# Antibody Fv designs against a Streptomyces carrier domain

The target was a carrier domain-containing protein from an unclassified Streptomyces.

Target sequence: MTTTVGREAIEKFVTDALAGLGVDREAITPGAMLDDLEVDSLDLLELCQSIKLELGIPVRPKDFDGLESIAEVLELCARKDGTA

Starting Fv, with heavy chain (HC) and light chain (LC) each numbered sequentially: VH: EVQLQESGPSLVKPSQTLSLTCSVTGDSVKSHAWSWIRKFPGNKLEYMGYINLFGKTNYHPSLKSRISITRDTSKNQYYLQLNSVTTEDTATYYCARAQLDYWGQGTSVTVSS VL: DIVLTQSPATLSVTPGDSVSLSCRASQSVDQELHWYQQKSHESPRLLIKYATQSLSGIPSRFSGSGSGTDFTLSINSVETEDFGMYFCQQIDDLPFTFGGGTKLEIK

This is the structural model for those sequences.
Amino acid sequence: MTTTVGREAIEKFVTDALAGLGVDREAITPGAMLDDLEVDSLDLLELCQSIKLELGIPVRPKDFDGLESIAEVLELCARKDGTA
Amino acid sequence: EVQLQESGPSLVKPSQTLSLTCSVTGDSVKSHAWSWIRKFPGNKLEYMGYINLFGKTNYHPSLKSRISITRDTSKNQYYLQLNSVTTEDTATYYCARAQLDYWGQGTSVTVSS
Amino acid sequence: DIVLTQSPATLSVTPGDSVSLSCRASQSVDQELHWYQQKSHESPRLLIKYATQSLSGIPSRFSGSGSGTDFTLSINSVETEDFGMYFCQQIDDLPFTFGGGTKLEIK
Repeated sequence: MTTTVGREAIEKFVTDALAGLGVDREAITPGAMLDDLEVDSLDLLELCQSIKLELGIPVRPKDFDGLESIAEVLELCARKDGTA
Repeated sequence: EVQLQESGPSLVKPSQTLSLTCSVTGDSVKSHAWSWIRKFPGNKLEYMGYINLFGKTNYHPSLKSRISITRDTSKNQYYLQLNSVTTEDTATYYCARAQLDYWGQGTSVTVSS
Repeated sequence: DIVLTQSPATLSVTPGDSVSLSCRASQSVDQELHWYQQKSHESPRLLIKYATQSLSGIPSRFSGSGSGTDFTLSINSVETEDFGMYFCQQIDDLPFTFGGGTKLEIK
């Protein structure tokens, strides 16, 4: 039986990970745009790897192509986790 | 400062189970994913698998039927169990934080009758 | 599984020489590639993450380049403490895999 991580845990993890990369925690909202948060391509690589290893969600860097907002990142993770 | 230390037997007989412990200091086992890697004679490295911060595991497909990685967050340790070993499991075994930025010193294990 | 092919298997050099170590992937791994150094009787040491990003405390003579399938670790002016094994590792897709290594030895 496969146990999913769940949306609340995904959101908390992504928020904490972005804060750890230096993003202002209060600016991390679902509607926030990655460019506005100054999240660059290296930050996204580190985030992707953290999600894969720490949450066990099978994301790859190419899954992030074209994503612009925090909400889109969360939705990707939920789809790959099986909770979407 | 994060430190990892492997412990366990250096000699195991074929068909037995290899059991290793990784003791972690300077970090909490429950806060990260943790991995086991082994290095065969001839310098070949194999990523064996990891346990994530929810206690869920991911294993190398070739080992899936005989590997188990577990943890004890109260002791700040995690463990490798490899069943039904053969001489081909002779290797140096490393524990490492899953990002592979911190490694233990390695423990040499020989499987021999 | 993604296969990483490292070449050459052995590099024999004199301290002061500059060298390049190659790692080629059987399919694109984007920038999800790490480089490690392992000296005799030591555990592997992460030198370069994500193909190009040096870790804190790594001498500046080490640098990484490449993306996709072709990656290079460069050592500018090799020092005696640099001799040992060098491995690449892809962290793009499970199972994560390592290259076969390049041995850097004194000529």

All structures were modelled, and the effects on binding were predicted by scoring those models rather than measured.

## The HC loops around target Glu54

The first design carried HC A33P+L53F+A98G. HC Ala33 had contacted target Glu54 and made a backbone hydrogen bond to it, HC Leu53 had rested on target Phe13 and Glu54, and HC Ala98 on target Leu53. The design scored level with the starting Fv, which remained the reference. HC Pro33 lay against target Leu53 and Glu54 but, having no backbone NH, lost the hydrogen bond. HC Phe53 formed a backbone bond to target Glu54 while losing target Phe13, and HC Gly98 gave up most of its contact. Gains and losses probably cancelled.

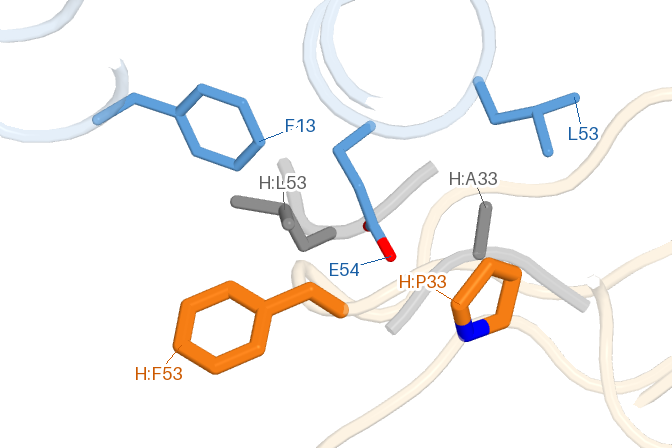
HC A33P+L53F beside target Phe13, Leu53 and Glu54, with old side chains in gray, new ones in orange and target residues in blue. Each close-up shows one of several predicted models, with close polar atoms joined by dashes; the text goes by what most predictions agree on, which may be fewer bonds.

HC H32K+N52K replaced two residues that lay against target Glu54, of which HC Asn52 also hydrogen-bonded to the backbone of target Leu55. This design scored far below the reference, and no reliable complex was predicted. Lysine can pair with glutamate, but these long side chains may not have fitted so close to the target backbone.

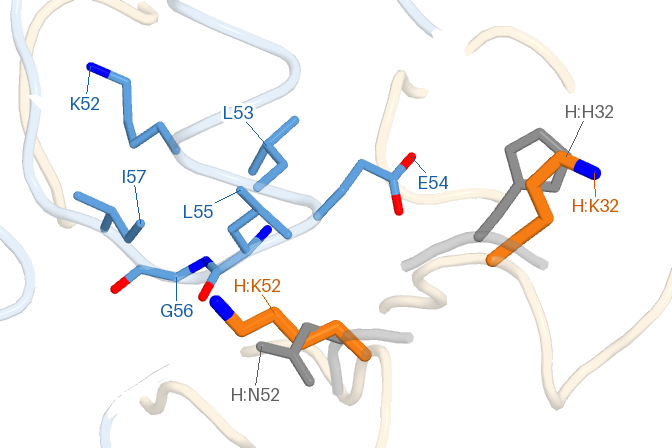
HC H32K+N52K, overlaid on the earlier pose, with target Lys52 to Ile57.

## The LC and the target helix around Gln49

In HC S31F+LC F96Y, the original serine had only grazed target Glu54, while the phenylalanine had packed against target Lys52 and Leu53. The score was essentially unchanged. HC Phe31 remained peripheral, and LC Tyr96 kept the contact with target Leu53 and added a hydrogen bond to target Gln49. Retaining the ring probably preserved the useful packing.

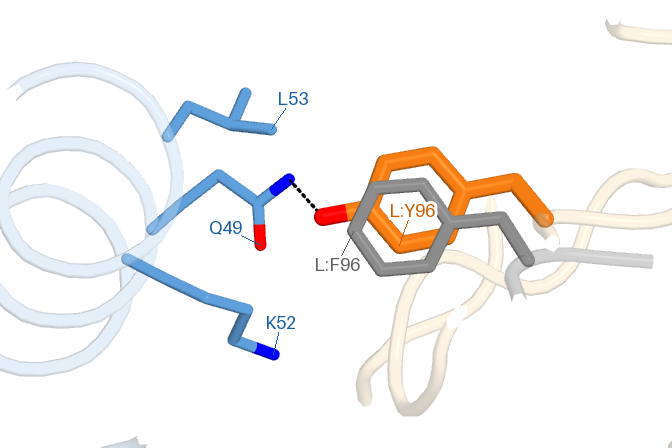
LC F96Y with target Gln49, Lys52 and Leu53.

LC K49N+Y50K removed a salt bridge from framework Lys49 to target Glu46, along with a tyrosine that covered target Leu42, Leu45 and Glu46. The design scored on a par with the reference. LC Lys50 took over the salt bridge and touched target Leu45, and both new residues hydrogen-bonded to target Gln49. Moving the positive charge by one position apparently offset the lost packing on target Leu42.

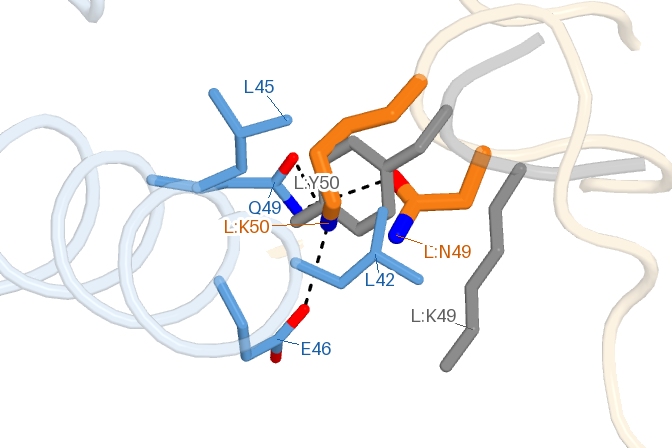
LC K49N+Y50K with target Leu42, Leu45, Glu46 and Gln49.

Two acidic residues became tryptophans in LC E32W+D92W. LC Glu32 had touched target Pro61, and LC Asp92 had formed a salt bridge with target Arg60 and a backbone hydrogen bond to target Lys52. The score fell far below the reference, and the binder could not be placed with confidence. Bulky rings probably suited this basic patch less well than carboxylates.

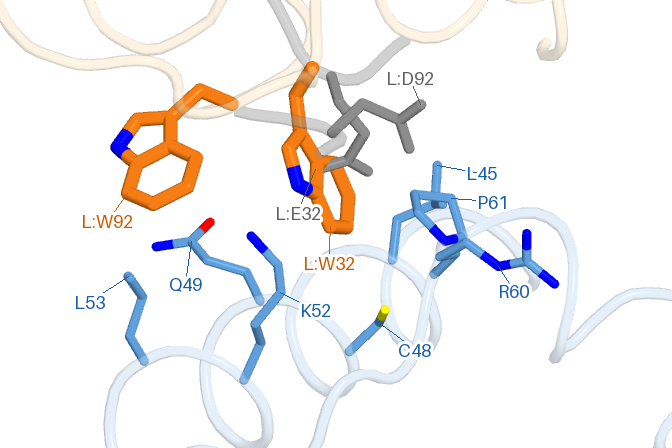
LC E32W+D92W with target residues including Lys52, Arg60 and Pro61.

## The rim of the interface and CDR-H3

HC K56D+LC T52K altered two outlying positions. The lysine in CDR-H2 had brushed target Thr3, and the threonine in CDR-L2 had no consistent partner. This design scored above the reference and replaced it, so both changes were carried forward. Neither new residue made a stable contact. Elsewhere, LC Asp30 reached target Pro61, LC Gln31 reached target Leu45 and HC Asn52 bonded to the backbone of target Glu54, while some packing was lost. These contacts did not clearly explain the gain. Longer-range electrostatics may have helped, with less positive charge near the target's N-terminus and more on the loop facing its acidic helix.

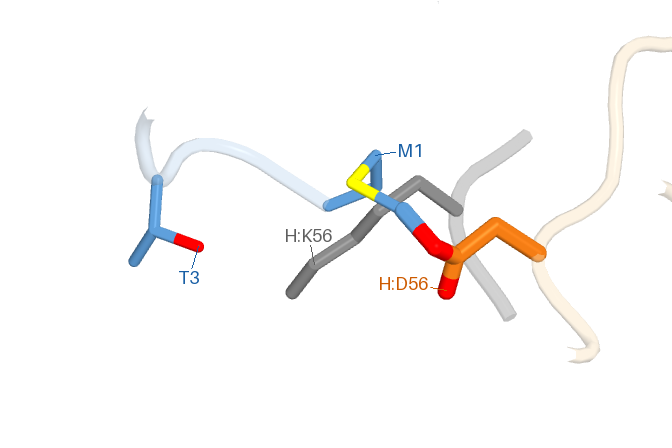
HC K56D with target Met1 and Thr3.

Next came HC Q99F+LC E32V. In the reference, HC Gln99 of CDR-H3 only skimmed target Ser50, and LC Glu32 touched target Pro61. The design scored neither above nor below the reference. HC Phe99 spread across target Gln49, Ser50, Leu53 and Glu54, and LC Val32 contacted target Gln49 and Pro61. The contacts recently gained by LC Asp30 and Gln31 disappeared, which may have offset the extra packing.

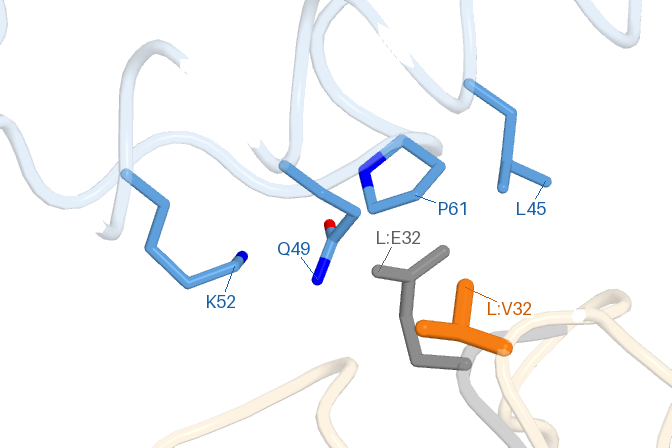
LC E32V with target Leu45, Gln49, Lys52 and Pro61.

HC A33Q+LC Y50K+F96V changed an alanine whose backbone bonded to target Glu54, a tyrosine lying along target Leu42, Leu45, Glu46 and Gln49, and a phenylalanine on target Leu53. It scored far below the reference and gave no dependable binding mode. LC Y50K had been tolerated alongside LC K49N, so suspicion fell more on crowding at HC position 33 or the missing ring at LC position 96, although neither was tested alone.

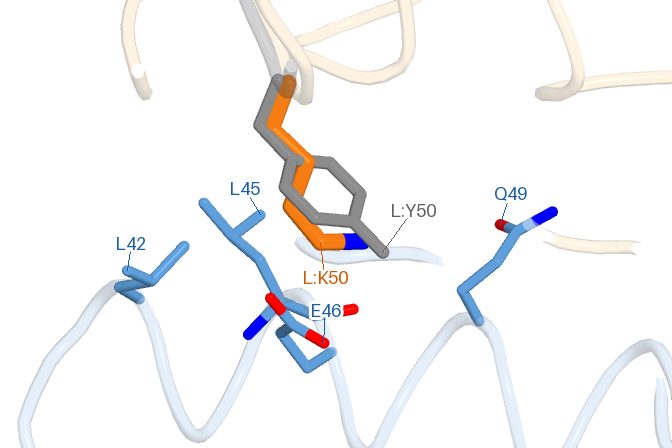
LC Y50K, overlaid on the earlier pose, with target Leu42, Leu45, Glu46 and Gln49.

HC L53I+Q99F combined the CDR-H3 phenylalanine, again replacing a glutamine at the edge of target Ser50, with a change to the leucine that contacted target Phe13 and Glu54. The result was a score below the reference. HC Phe99 packed as broadly as before, but HC Ile53 no longer reached target Phe13, and HC Asn52 lost its hold on target Glu54. Those losses may have outweighed anything the ring added.

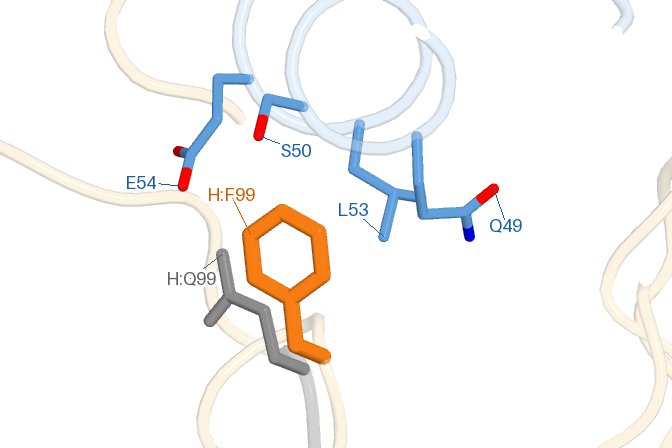
HC Q99F with target Gln49, Ser50, Leu53 and Glu54.

## The loops surrounding the end of the target helix

In HC N52I+L53P+LC I91V, the asparagine had bonded to the backbone of target Glu54, the leucine had contacted target Phe13 and Glu54, and the isoleucine had packed and bonded against target Gln49. This design scored far below the reference. HC Ile52 sat only loosely along target Leu53 to Gly56, HC Pro53 kept just its packing on target Glu54, and LC Val91 stayed on target Gln49 without the hydrogen bond. The loss of hydrogen bonds was a likely cause, since isoleucine has no polar side chain and proline no backbone NH.

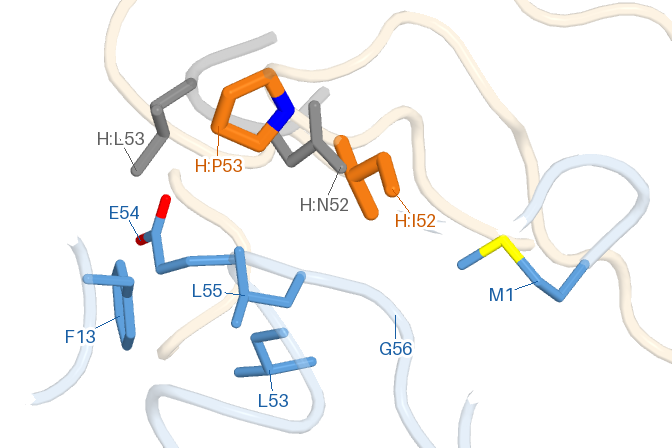
HC N52I+L53P with target residues including Phe13, Leu53, Glu54 and Leu55.

HC H32R+A33N+N52H enlarged three residues around target Glu54, which the histidine had grazed and the alanine and asparagine had hydrogen-bonded. The score dropped far below the reference, with no trustworthy complex. The new side chains were all capable of hydrogen bonding, so their size or geometry seemed the likelier problem.

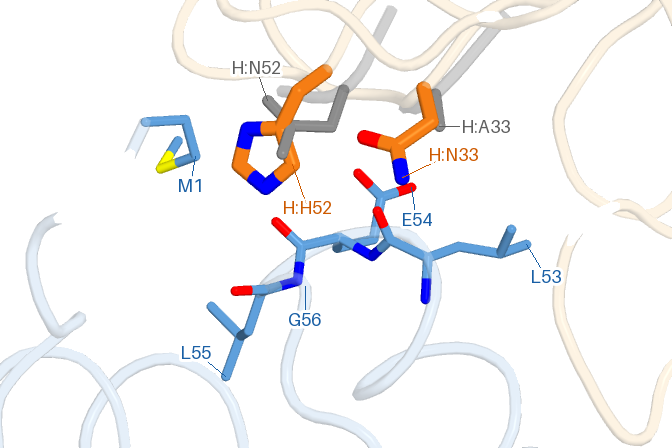
HC A33N+N52H, overlaid on the earlier pose, with target Leu53, Glu54, Leu55 and Gly56.

HC N52D+L53R+LC F96Q replaced the same asparagine at target Glu54, the leucine on target Phe13 and the phenylalanine on target Leu53. It too scored far below the reference, and its placement was uncertain. Aspartate matches asparagine in size but cannot donate the same hydrogen bond and might repel target Glu54. The other changes put polar groups against hydrophobic partners.

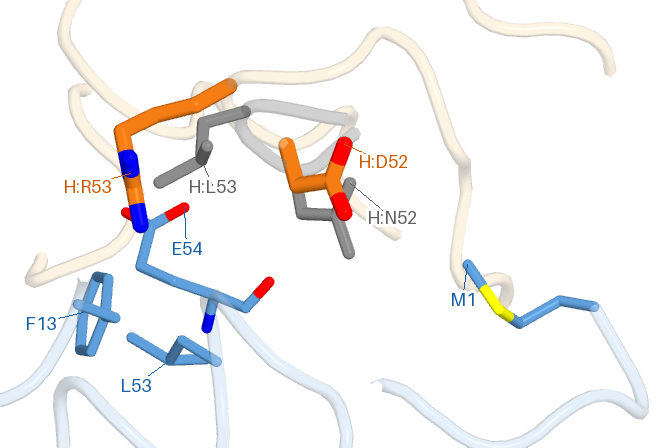
HC N52D+L53R, overlaid on the earlier pose, with target Phe13, Leu53 and Glu54.

HC Y50R+LC D30N+D92W involved both chains. HC Tyr50 had packed on target Leu53, LC Asp30 had touched target Pro61 and bonded to the backbone of target Lys62, and LC Asp92 had formed a salt bridge and a backbone bond with target Lys52. The design scored far below the reference and did not settle into a credible pose. It exchanged an aromatic contact for a positive charge and removed two negative charges near basic target residues, any of which could have been costly.

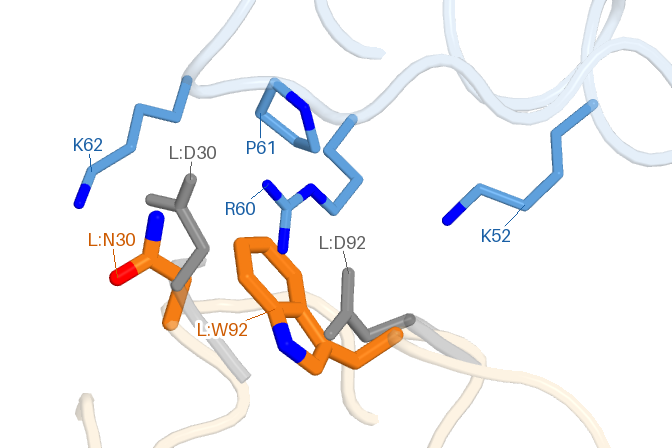
LC D30N+D92W with target Lys52, Arg60, Pro61 and Lys62.

HC A33L+LC I91L+F96W changed the hydrophobic residues that had met target Glu54, Gln49 and Leu53, respectively. Its score came in below the reference. The binder shifted, leaving HC Leu33 against target Leu53, Glu54 and Leu55, LC Leu91 bonded through its backbone to target Lys52, and LC Trp96 on target Gly56. HC Tyr50 lost its packing on target Leu53, and HC Asn52 lost target Glu54. The added bulk seemed to have pushed the Fv out of register.

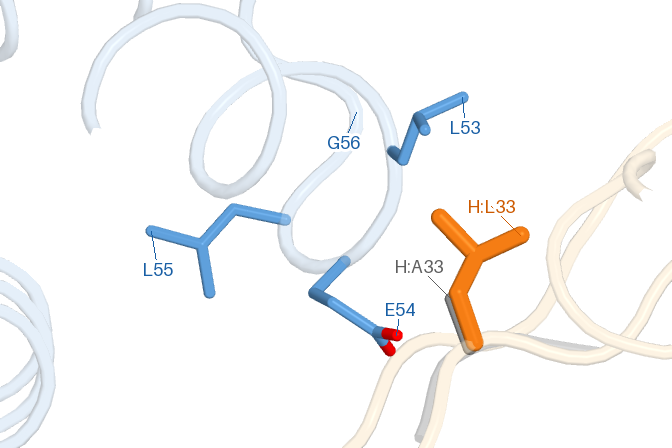
HC A33L, with the old binder overlaid on the new pose, beside target Leu53, Glu54, Leu55 and Gly56.

HC Q99F+LC Q31L replaced two glutamines, one marginally touching target Ser50 and the other lying on target Leu45. This pair scored below the reference. HC Phe99 covered target Gln49, Ser50 and Leu53, and LC Leu31 kept the contact with target Leu45, but HC Asn52 again let go of target Glu54. None of the three designs with HC Phe99 had scored higher, suggesting that broader hydrophobic coverage of this partly polar surface offered little.

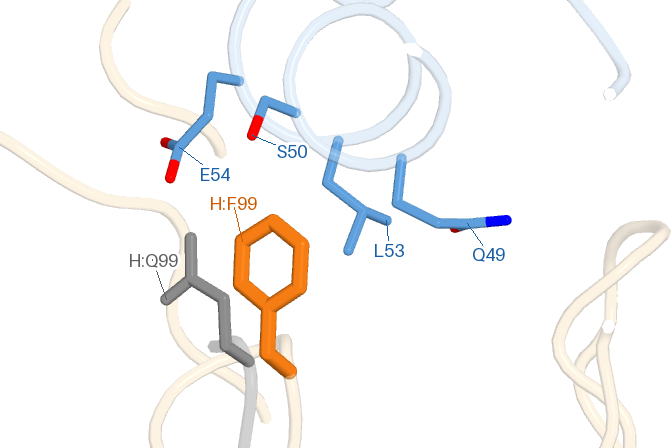
HC Q99F with target Gln49, Ser50, Leu53 and Glu54.

## CDR-H2 and CDR-L2

In HC F54P+LC Q53R+L94W, the phenylalanine had rested on target Leu55 and the glutamine on target Leu42, while the leucine had no regular contact. The design scored far above the reference and became the new one, with all three changes retained. LC Arg53 stayed on target Leu42 and formed salt bridges with target Asp40, Asp43 and Glu46. HC Pro54 packed against target Thr3 and Leu55, and the backbone of neighbouring HC Leu53 bonded to that of target Glu54. LC Trp94 made no lasting contact. An arginine within an acidic cluster was the most plausible source of the gain, and proline may have stiffened CDR-H2, but the changes were not tested separately.

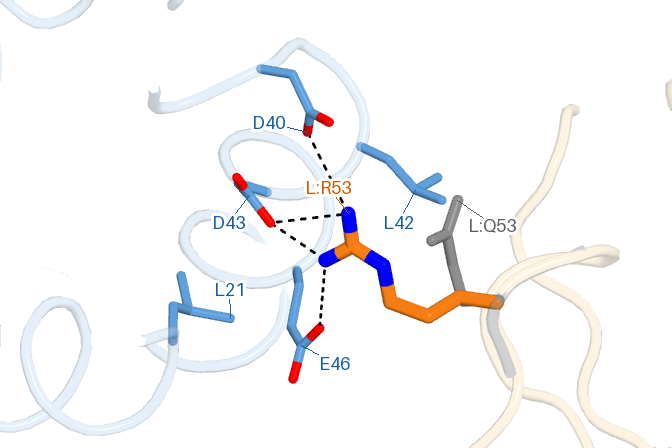
LC Q53R, with the old binder overlaid on the new pose, beside target Asp40, Leu42, Asp43 and Glu46.

HC Y50I+LC Y50R replaced the HC tyrosine on target Leu53 and the LC tyrosine along target Leu42, Leu45, Glu46 and Gln49. The score was far below the new reference. HC Ile50 scarcely reached target Leu53. LC Arg50 touched target Leu45, paired with target Glu46 and bonded to target Gln49, but lost target Leu42. Since lysine had once been tolerated there with similar contacts, the lost HC packing may have mattered more. Positive charge could also have been excessive, with LC Lys49 and Arg53 already engaging target Glu46.

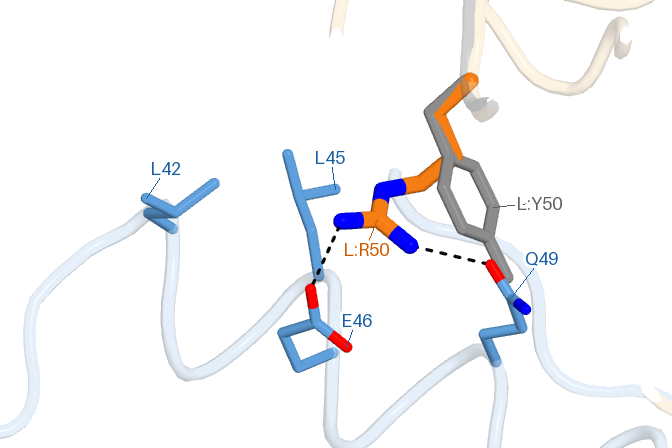
LC Y50R, with the old binder overlaid on the new pose, beside target Leu42, Leu45, Glu46 and Gln49.

HC Y50F+D56A+LC Y50W exchanged the same tyrosines for other aromatics and shortened HC Asp56, which in this reference touched target Thr2 and hydrogen-bonded to the side chain and backbone of target Thr3. The design scored far below the reference. HC Phe50 still packed on target Leu53, but HC Ala56 lost the N-terminal contacts, and LC Trp50 covered only target Leu45 and Glu46. HC Gln99 also lost a hydrogen bond to target Glu54. Weaker contact at both ends of the interface probably contributed, although a role for the HC Tyr50 hydroxyl could not be excluded.

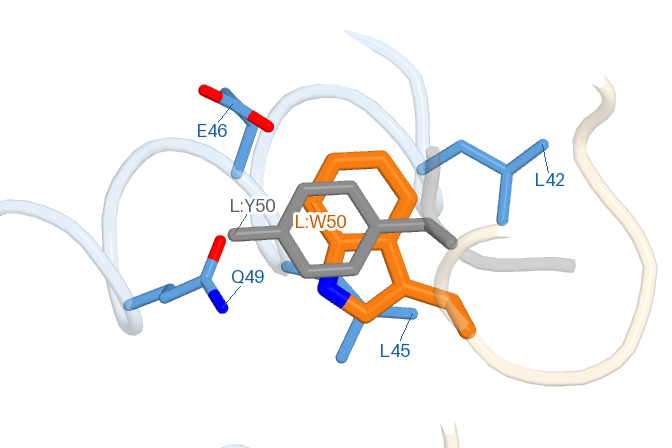
LC Y50W with target Leu42, Leu45, Glu46 and Gln49.

## The final design and the target's preferences

The best design carried HC F54P+K56D and LC T52K+Q53R+L94W. It scored far above the starting Fv, and its interface was predicted with confidence.

Final sequence: VH: EVQLQESGPSLVKPSQTLSLTCSVTGDSVKSHAWSWIRKFPGNKLEYMGYINLPGDTNYHPSLKSRISITRDTSKNQYYLQLNSVTTEDTATYYCARAQLDYWGQGTSVTVSS VL: DIVLTQSPATLSVTPGDSVSLSCRASQSVDQELHWYQQKSHESPRLLIKYAKRSLSGIPSRFSGSGSGTDFTLSINSVETEDFGMYFCQQIDDWPFTFGGGTKLEIK

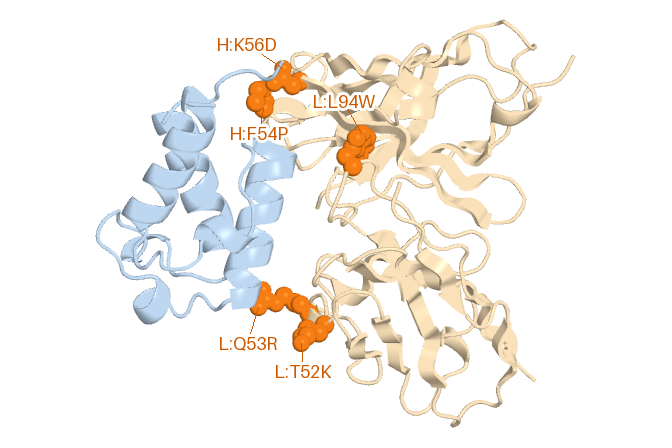
The whole final complex, with the target in pale blue, the binder in pale orange and side chains that differ from the start as orange spheres.

The predictions favored positive charge facing target Asp40, Asp43 and Glu46, supplied by LC Arg53 and Lys49, with LC Tyr50 covering the adjacent target Leu42 and Leu45. Target Leu53 was best served by aromatic and small hydrophobic residues, namely HC Tyr50, HC Ala98 and LC Phe96, where tyrosine was also tolerated. Around target Glu54, the models favored a small residue at HC position 33, backbone hydrogen bonds and a polar HC Gln99, with HC Leu53 reaching target Phe13. At the target's N-terminus, compact HC Pro54 and hydrogen-bonding HC Asp56 suited target Thr3.

The predictions argued against larger side chains at HC position 33, tryptophan in place of LC Asp92, and loss of the ring at LC position 96. Every design that replaced HC Tyr50 or Asn52 scored far below its reference, even though HC Asn52 made no steady contact in the final model. Because changes always came in groups, these preferences remained inferences. Overall, the predictions favored preserving the close fit around target Leu53 and Glu54 while matching charge and hydrogen-bonding partners at the rim.